# Mutations in a minibinder directed at a bacterial HPr protein

The target was a bacterial phosphocarrier protein of the HPr family. Its site comprised helical and loop residues, with exposed leucines and a methionine amid arginines and lysines.

Target sequence: MQTITYKITDPRGIHARPAGQLVKLISGYKSSCKMGKADQLIDGKRLLLVMKLAIQQGEEMVLQFDGPDEVEAAEAAKQFLQANL

Starting 83-residue binder: SPLFNRIEALLPRSVRLYPRLDAAGISLPPDLVRQEAELNRAYIASDPDTYPRLFRIARRFLRALARWVRRVVGGGDDDDDDD

Here is the predicted structure of the unmutated complex.
């Protein structure tokens, strides 16, 4: 299992466009994904749940990847978050 | 992007509770599981030419989800849905 913690820098926090792009990215990997605030992790491959994440600028987002390509998935997600959020 | 703004505008207020219900382990009924899977597949495969189909799928699912959330949260006393 790979775990990423990322502090959101975008002034809008998690919002619909990067949420949808993240879902498309993660859906290309075989590994399962859980994400959100540490006290409420949701399935990161479900568009509706990811779009409704309420994580604001300055708050930490947790992502967990578990599966055969978890290292690759985690690295791709980290790079996406750094470039877009 | 107008796509994500339009999808977000379709989300009724009652659907805001769904992520919390999901985290608590409350499962969707089988028909809604199928509809959510259809939405996810349509979204992943989408491009501008298929957006009208995507929005029809999203609207249908989100309306059905909102009715179900109201039943779960409201104890099933919402019998006069207009659909």
């Amino acid at each position: 299992m790979q775990t990423i913690t990322y502090k959101i820098t975008d002034p809008r926090g998690i919002h619909a466009r990067p949420a949808g792009q993240l879902v498309k990215l993660i859906s290309g990997y075989k590994s399962s994904c859980k994400m959100g605030k540490a006290d409420q992790l949701i399935d990161g491959k479900r568009l509706l749940l990811v779009m409704k994440l309420a994580i604001q600028q300055g708050e930490e987002m947790v992502l967990q990847f578990d599966g055969p390509d978890e290292v690759e998935a985690a690295e791709a997600a980290k790079q996406f978050l750094q470039a877009n959020l | 992007s107008p796509l994500f703004n339009r999808i977000e505008a379709l989300l009724p207020r009652s659907v805001r509770l769904y992520p919390r219900l999901d985290a608590a382990g409350i499962s969707l009924p089988p028909d809604l599981v199928r509809q959510e899977a259809e939405l996810n597949r349509a979204y992943i495969a989408s491009d501008p030419d298929t957006y009208p189909r995507l929005f029809r799928i999203a609207r249908r699912f989100l309306r059905a989800l909102a009715r179900w959330v109201r039943r779960v949260v409201g104890g099933g006393d919402d019998d006069d849905d207009d659909d």

All structures were modelled, and effects on binding were predicted from those models rather than measured. Each trial mutated the best binder so far, called the template, and was compared with it.

## Trial 1

Changing F to N at position 4, P to Y at position 19 and Y to L at position 43 was predicted to weaken binding. In helix 1, F4 had rested against target A16, R17 and G20, and P19 against target L49 and K52. Y43, in helix 2, had covered target G20, K24 and L47 and hydrogen-bonded to the G20 backbone. The variant could not be placed reliably, and no single mutation could be blamed.

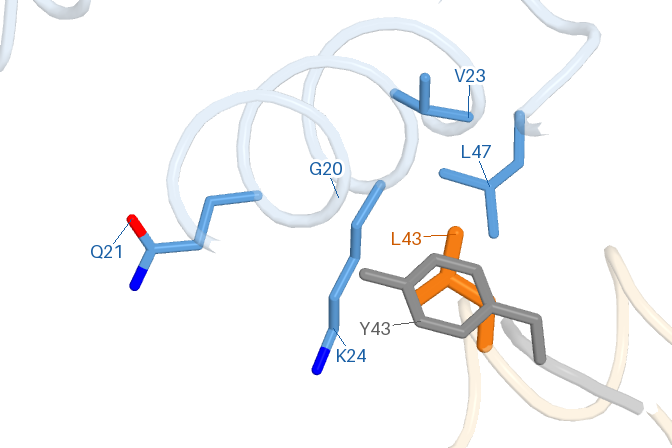
Y to L at position 43 near target G20, K24 and L47, with the old side chain gray, the new one orange and target residues blue. In every panel, a dashed line is a polar contact in that particular model; a bond that most other predictions lack is treated as absent in the text.

## Trial 2

The mutation N to M at position 40 ranked far worse. N40, in helix 2, had hydrogen-bonded to the backbone of target L47. Methionine lacks the amide for that bond, which may explain why no dependable binding arrangement emerged.

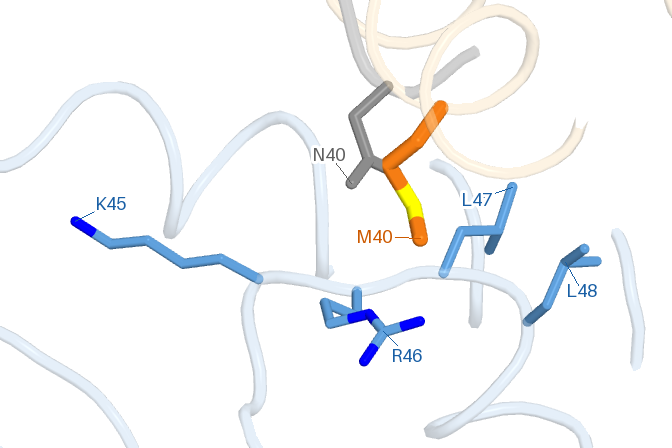
N to M at position 40, with target K45, R46, L47 and L48.

## Trial 3

For N to F at position 40, the predicted effect was strongly negative. The placement was again uncertain. Neither a flexible nor an aromatic hydrophobic side chain could stand in for asparagine, suggesting that the bond to the target backbone mattered.

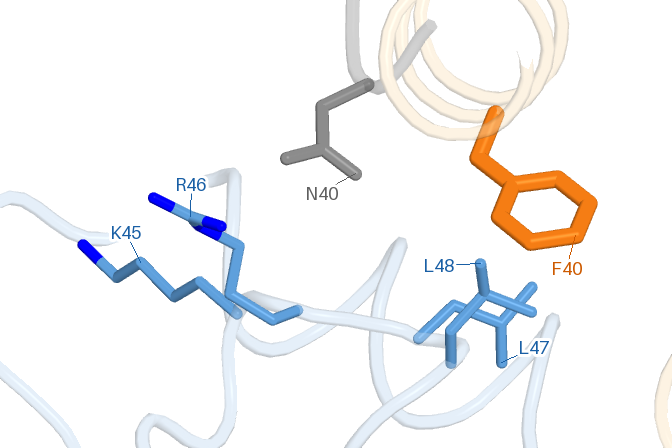
N to F at position 40, with target K45, R46, L47 and L48.

## Trial 4

Substituting P to R at position 19 was expected to enhance affinity greatly. The proline had lain against target L49 and K52, whereas arginine lay along K52 and hydrogen-bonded to its backbone. Arginine's long reach probably helped, and removing proline may also have relaxed helix 1.

The binder shifted on the target. N5 gained a hydrogen bond and E8 a salt bridge to target R17, while F4 drew away from target R17 and G20, and I7 left target M51. D22 now paired with target K52 instead of R46. This variant became the template.

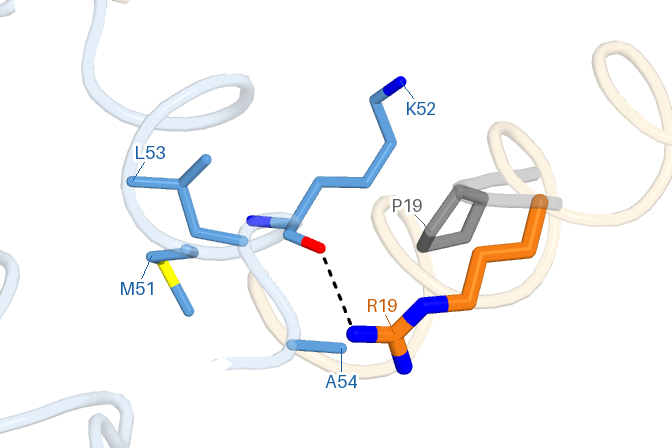
P to R at position 19 near target M51, K52 and L53, with the old binder superposed on the new pose.

## Trial 5

With E to R at position 38, the ranking was essentially unchanged. Neither side chain at this helix 2 position engaged the target consistently, which probably made the charge reversal harmless.

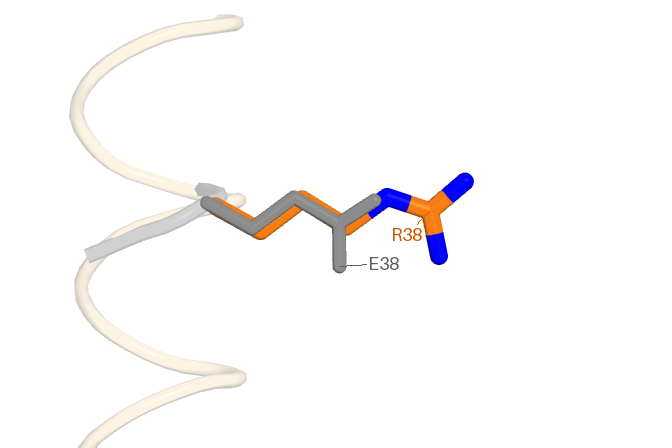
E to R at position 38, with no target residue close enough to draw.

## Trial 6

The predicted effect of N to T at position 5 was neutral. Threonine lost the hydrogen bond from helix 1 to target R17, so that bond appeared dispensable. The template kept N5.

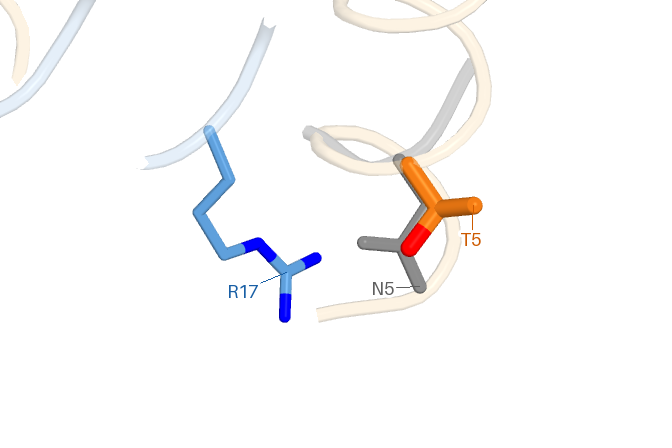
N to T at position 5, with target R17.

## Trial 7

Together, P to V at position 12, D to W at position 22 and N to W at position 40 underperformed severely in silico. P12 had touched target M51, D22 had paired with target K52, and N40 had bonded to the backbone of target K45 and L47. The model gave no trustworthy complex. Losing N40 fitted the earlier results, although the other mutations may have contributed.

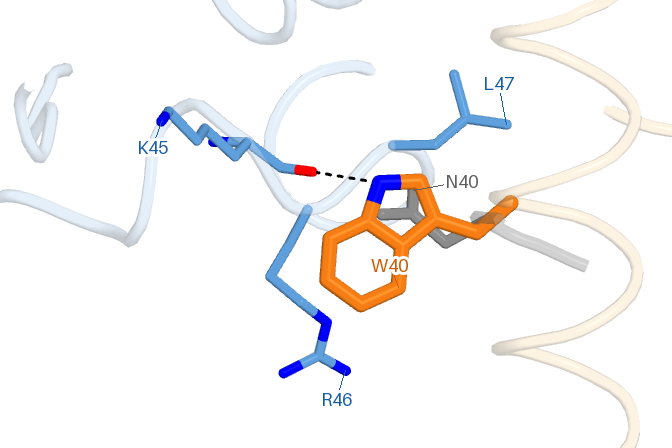
N to W at position 40, with target K45, R46 and L47.

## Trial 8

Combining F to Y at position 4, E to W at position 36 and I to D at position 44 was expected to reduce affinity sharply. F4 had only grazed target R17. In helix 2, however, E36 had formed a salt bridge with target R46, and I44 had leaned on target V23 and S27. Removing the charge pair or putting a charge into that packing contact could each have been costly, but the variant's uncertain placement left the cause open.

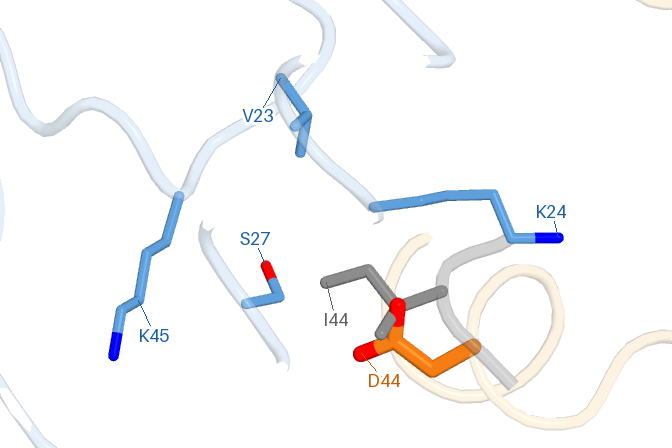
I to D at position 44 near target V23, K24 and S27, with the variant superposed on the earlier pose.

## Trial 9

A variant with L to Q at position 11, Y to N at position 18 and D to A at position 22 ranked far worse. In helix 1, L11 had covered target L47, L48 and M51, but glutamine reached only M51. N18 hydrogen-bonded to target K52 in place of tyrosine's packing against L48 and K52, and A22 lost the K52 salt bridge. Binder P12 and S14 also lost contacts, while E36 gained one with target L48. Reduced coverage of the hydrophobic patch was a plausible cause.

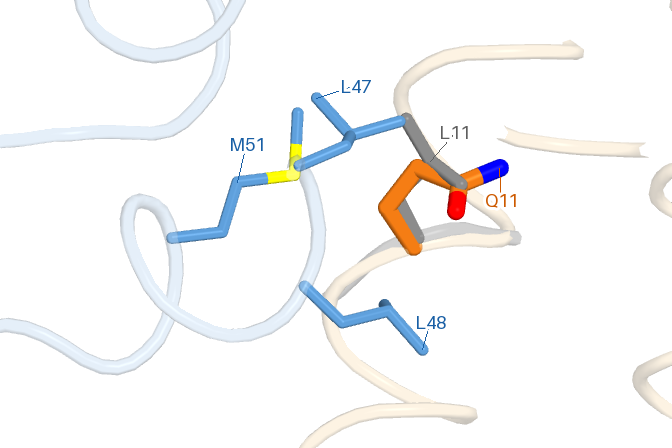
L to Q at position 11, with target L47, L48 and M51.

## Trial 10

Binding was predicted to weaken with Y to N at position 18, R to K at position 19 and E to M at position 36. N18 again traded packing for a hydrogen bond to target K52. K19 still touched that lysine but lacked arginine's bond to its backbone. M36 exchanged the salt bridge with target R46 for contact with target L48, which binder S14 no longer reached. These effects could not be separated.

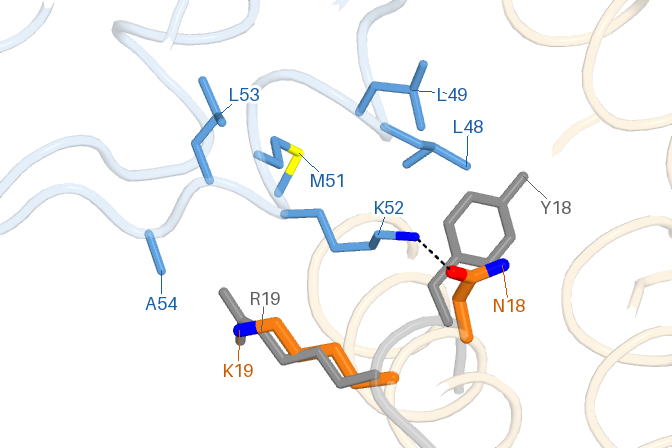
R to K at position 19 and Y to N at position 18, near target L48, L49 and K52.

## Trial 11

Changing D to A at position 80 left predicted affinity about the same. Neither residue in the binder's acidic tail held a lasting contact with the target.

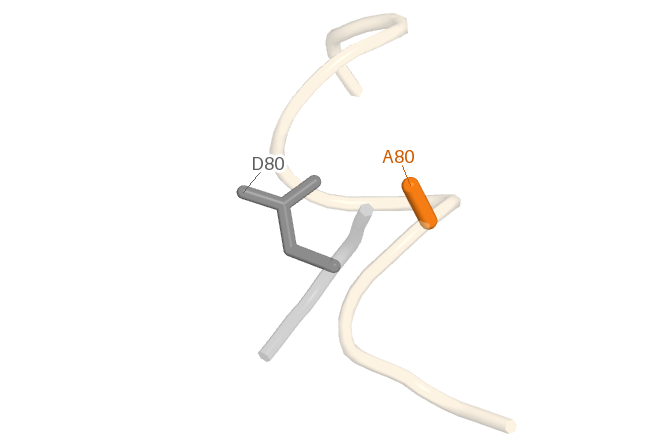
D to A at position 80, with the old binder superposed on the new pose and no target residue close enough to draw.

## Trial 12

The set L to Q at position 11, P to V at position 12 and D to S at position 22 performed on a par with the template in silico and was not adopted. Q11 kept only target M51, V12 skimmed target A16 and M51, and S22 gave up the salt bridge with target K52. Binder S14 also left target L48.

Trial 9 had similar losses at positions 11 and 22 but also replaced Y18, pointing to the tyrosine as important. The inference was tentative, since V12 or S22 might have compensated here.

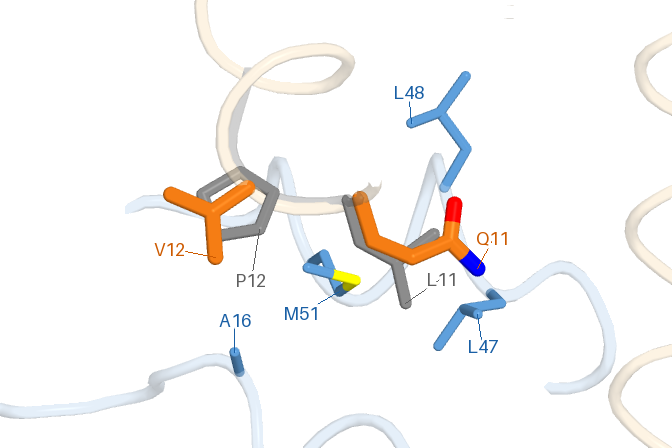
L to Q at position 11 and P to V at position 12, with target A16, L47, L48 and M51.

## Trial 13

On its own, E to L at position 36 had a strongly negative predicted effect. Leucine could not form the salt bridge with target R46, and no reliable complex was obtained. This supported a role for the acid, whose loss may also have contributed in trials 8 and 10.

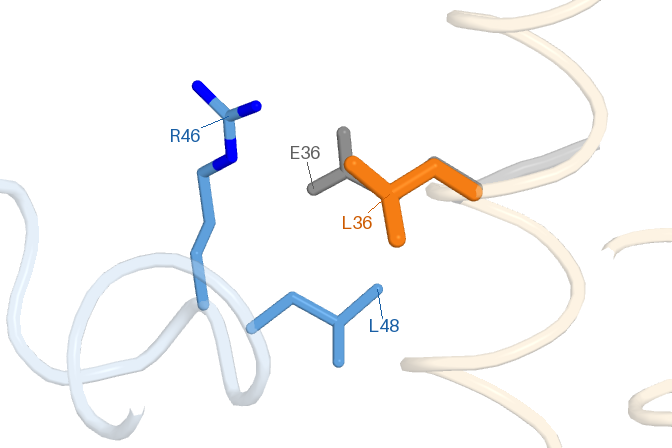
E to L at position 36 near target R46 and L48, with the variant superposed on the earlier pose.

## Trial 14

The variant carrying D to S at position 49 ranked level with the template. This helix 3 position made no persistent target contact with either side chain.

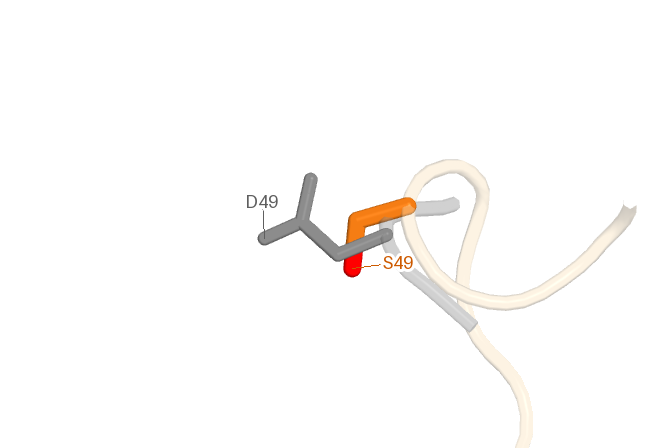
D to S at position 49, with no target residue close enough to draw.

## Trial 15

Introducing P to V at position 12, V to L at position 33 and L to V at position 65 outperformed the template in silico. V12 brushed target A16 and M51, where proline had rested on M51. L33, in helix 2, just reached target R46, and position 65, in helix 3, remained out of steady contact. Elsewhere, F4 gained packing against target R17, and V15 against target L48.

A subtle adjustment of the helices may have helped, but the mutated residues' own contacts explained little. All three were carried into the new template, with none individually credited.

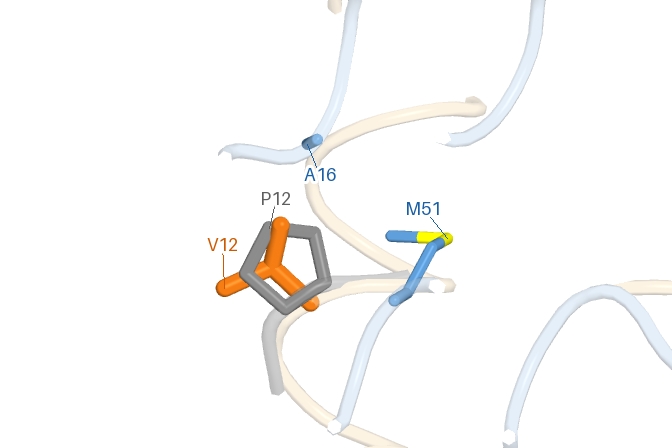
P to V at position 12, with target A16 and M51.

## Trial 16

The combination of L to I at position 11, V to S at position 15 and Y to F at position 18 was expected to reduce affinity. I11 kept target L47 and M51 but lost L48. The small, polar S15 kept target M51 but lost L48 and K52, and F18 kept target L48 and L49 but lost K52. Thinner packing along helix 1 probably accounted for the decline.

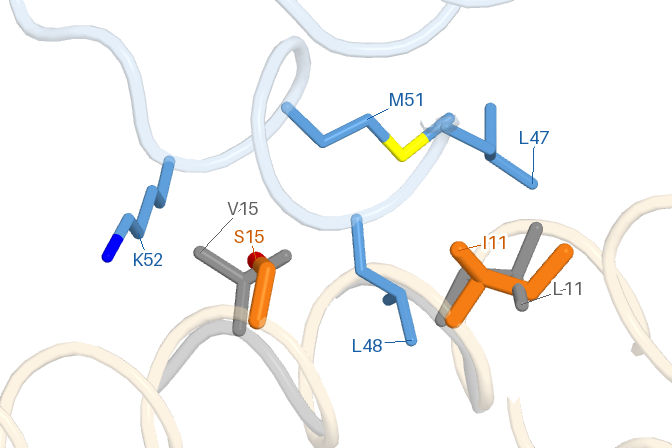
L to I at position 11 and V to S at position 15, with target L47, L48, M51 and K52.

## Final design and target preferences

The best design came from trial 15 and carried V12, R19, L33 and V65. It ranked far better than the start, with a confidently modelled interface.

Final sequence: SPLFNRIEALLVRSVRLYRRLDAAGISLPPDLLRQEAELNRAYIASDPDTYPRLFRIARRFLRAVARWVRRVVGGGDDDDDDD

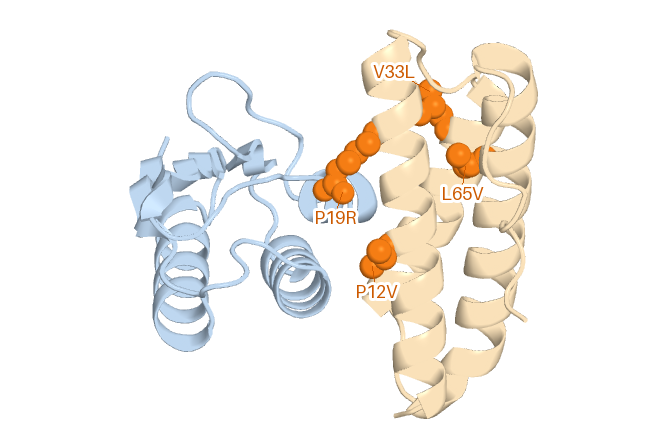
The final complex, with the target pale blue, the binder pale orange and side chains differing from the start as orange spheres.

The predictions favored polar anchors around a hydrophobic center. Single mutations gave the clearest support to asparagine at binder position 40 for the backbone of target K45 and L47, glutamate at 36 for target R46, and arginine at 19 for the K52 backbone.

Between these anchors, binder L11, V15, Y18 and F61 covered target L48 and its neighbors. Combined mutations suggested keeping an aromatic residue at 18 and nonpolar bulk at 15, while position 11 tolerated glutamine in one combination. E8, Y43 and I44 extended the interface to target R17, K24 and S27, respectively, but were not tested alone.

The tested changes at positions 5, 38, 49 and 80 mattered little. The predictions most clearly disfavored hydrophobic replacements for N40 or E36 and, less certainly, smaller polar residues over the target's leucine patch.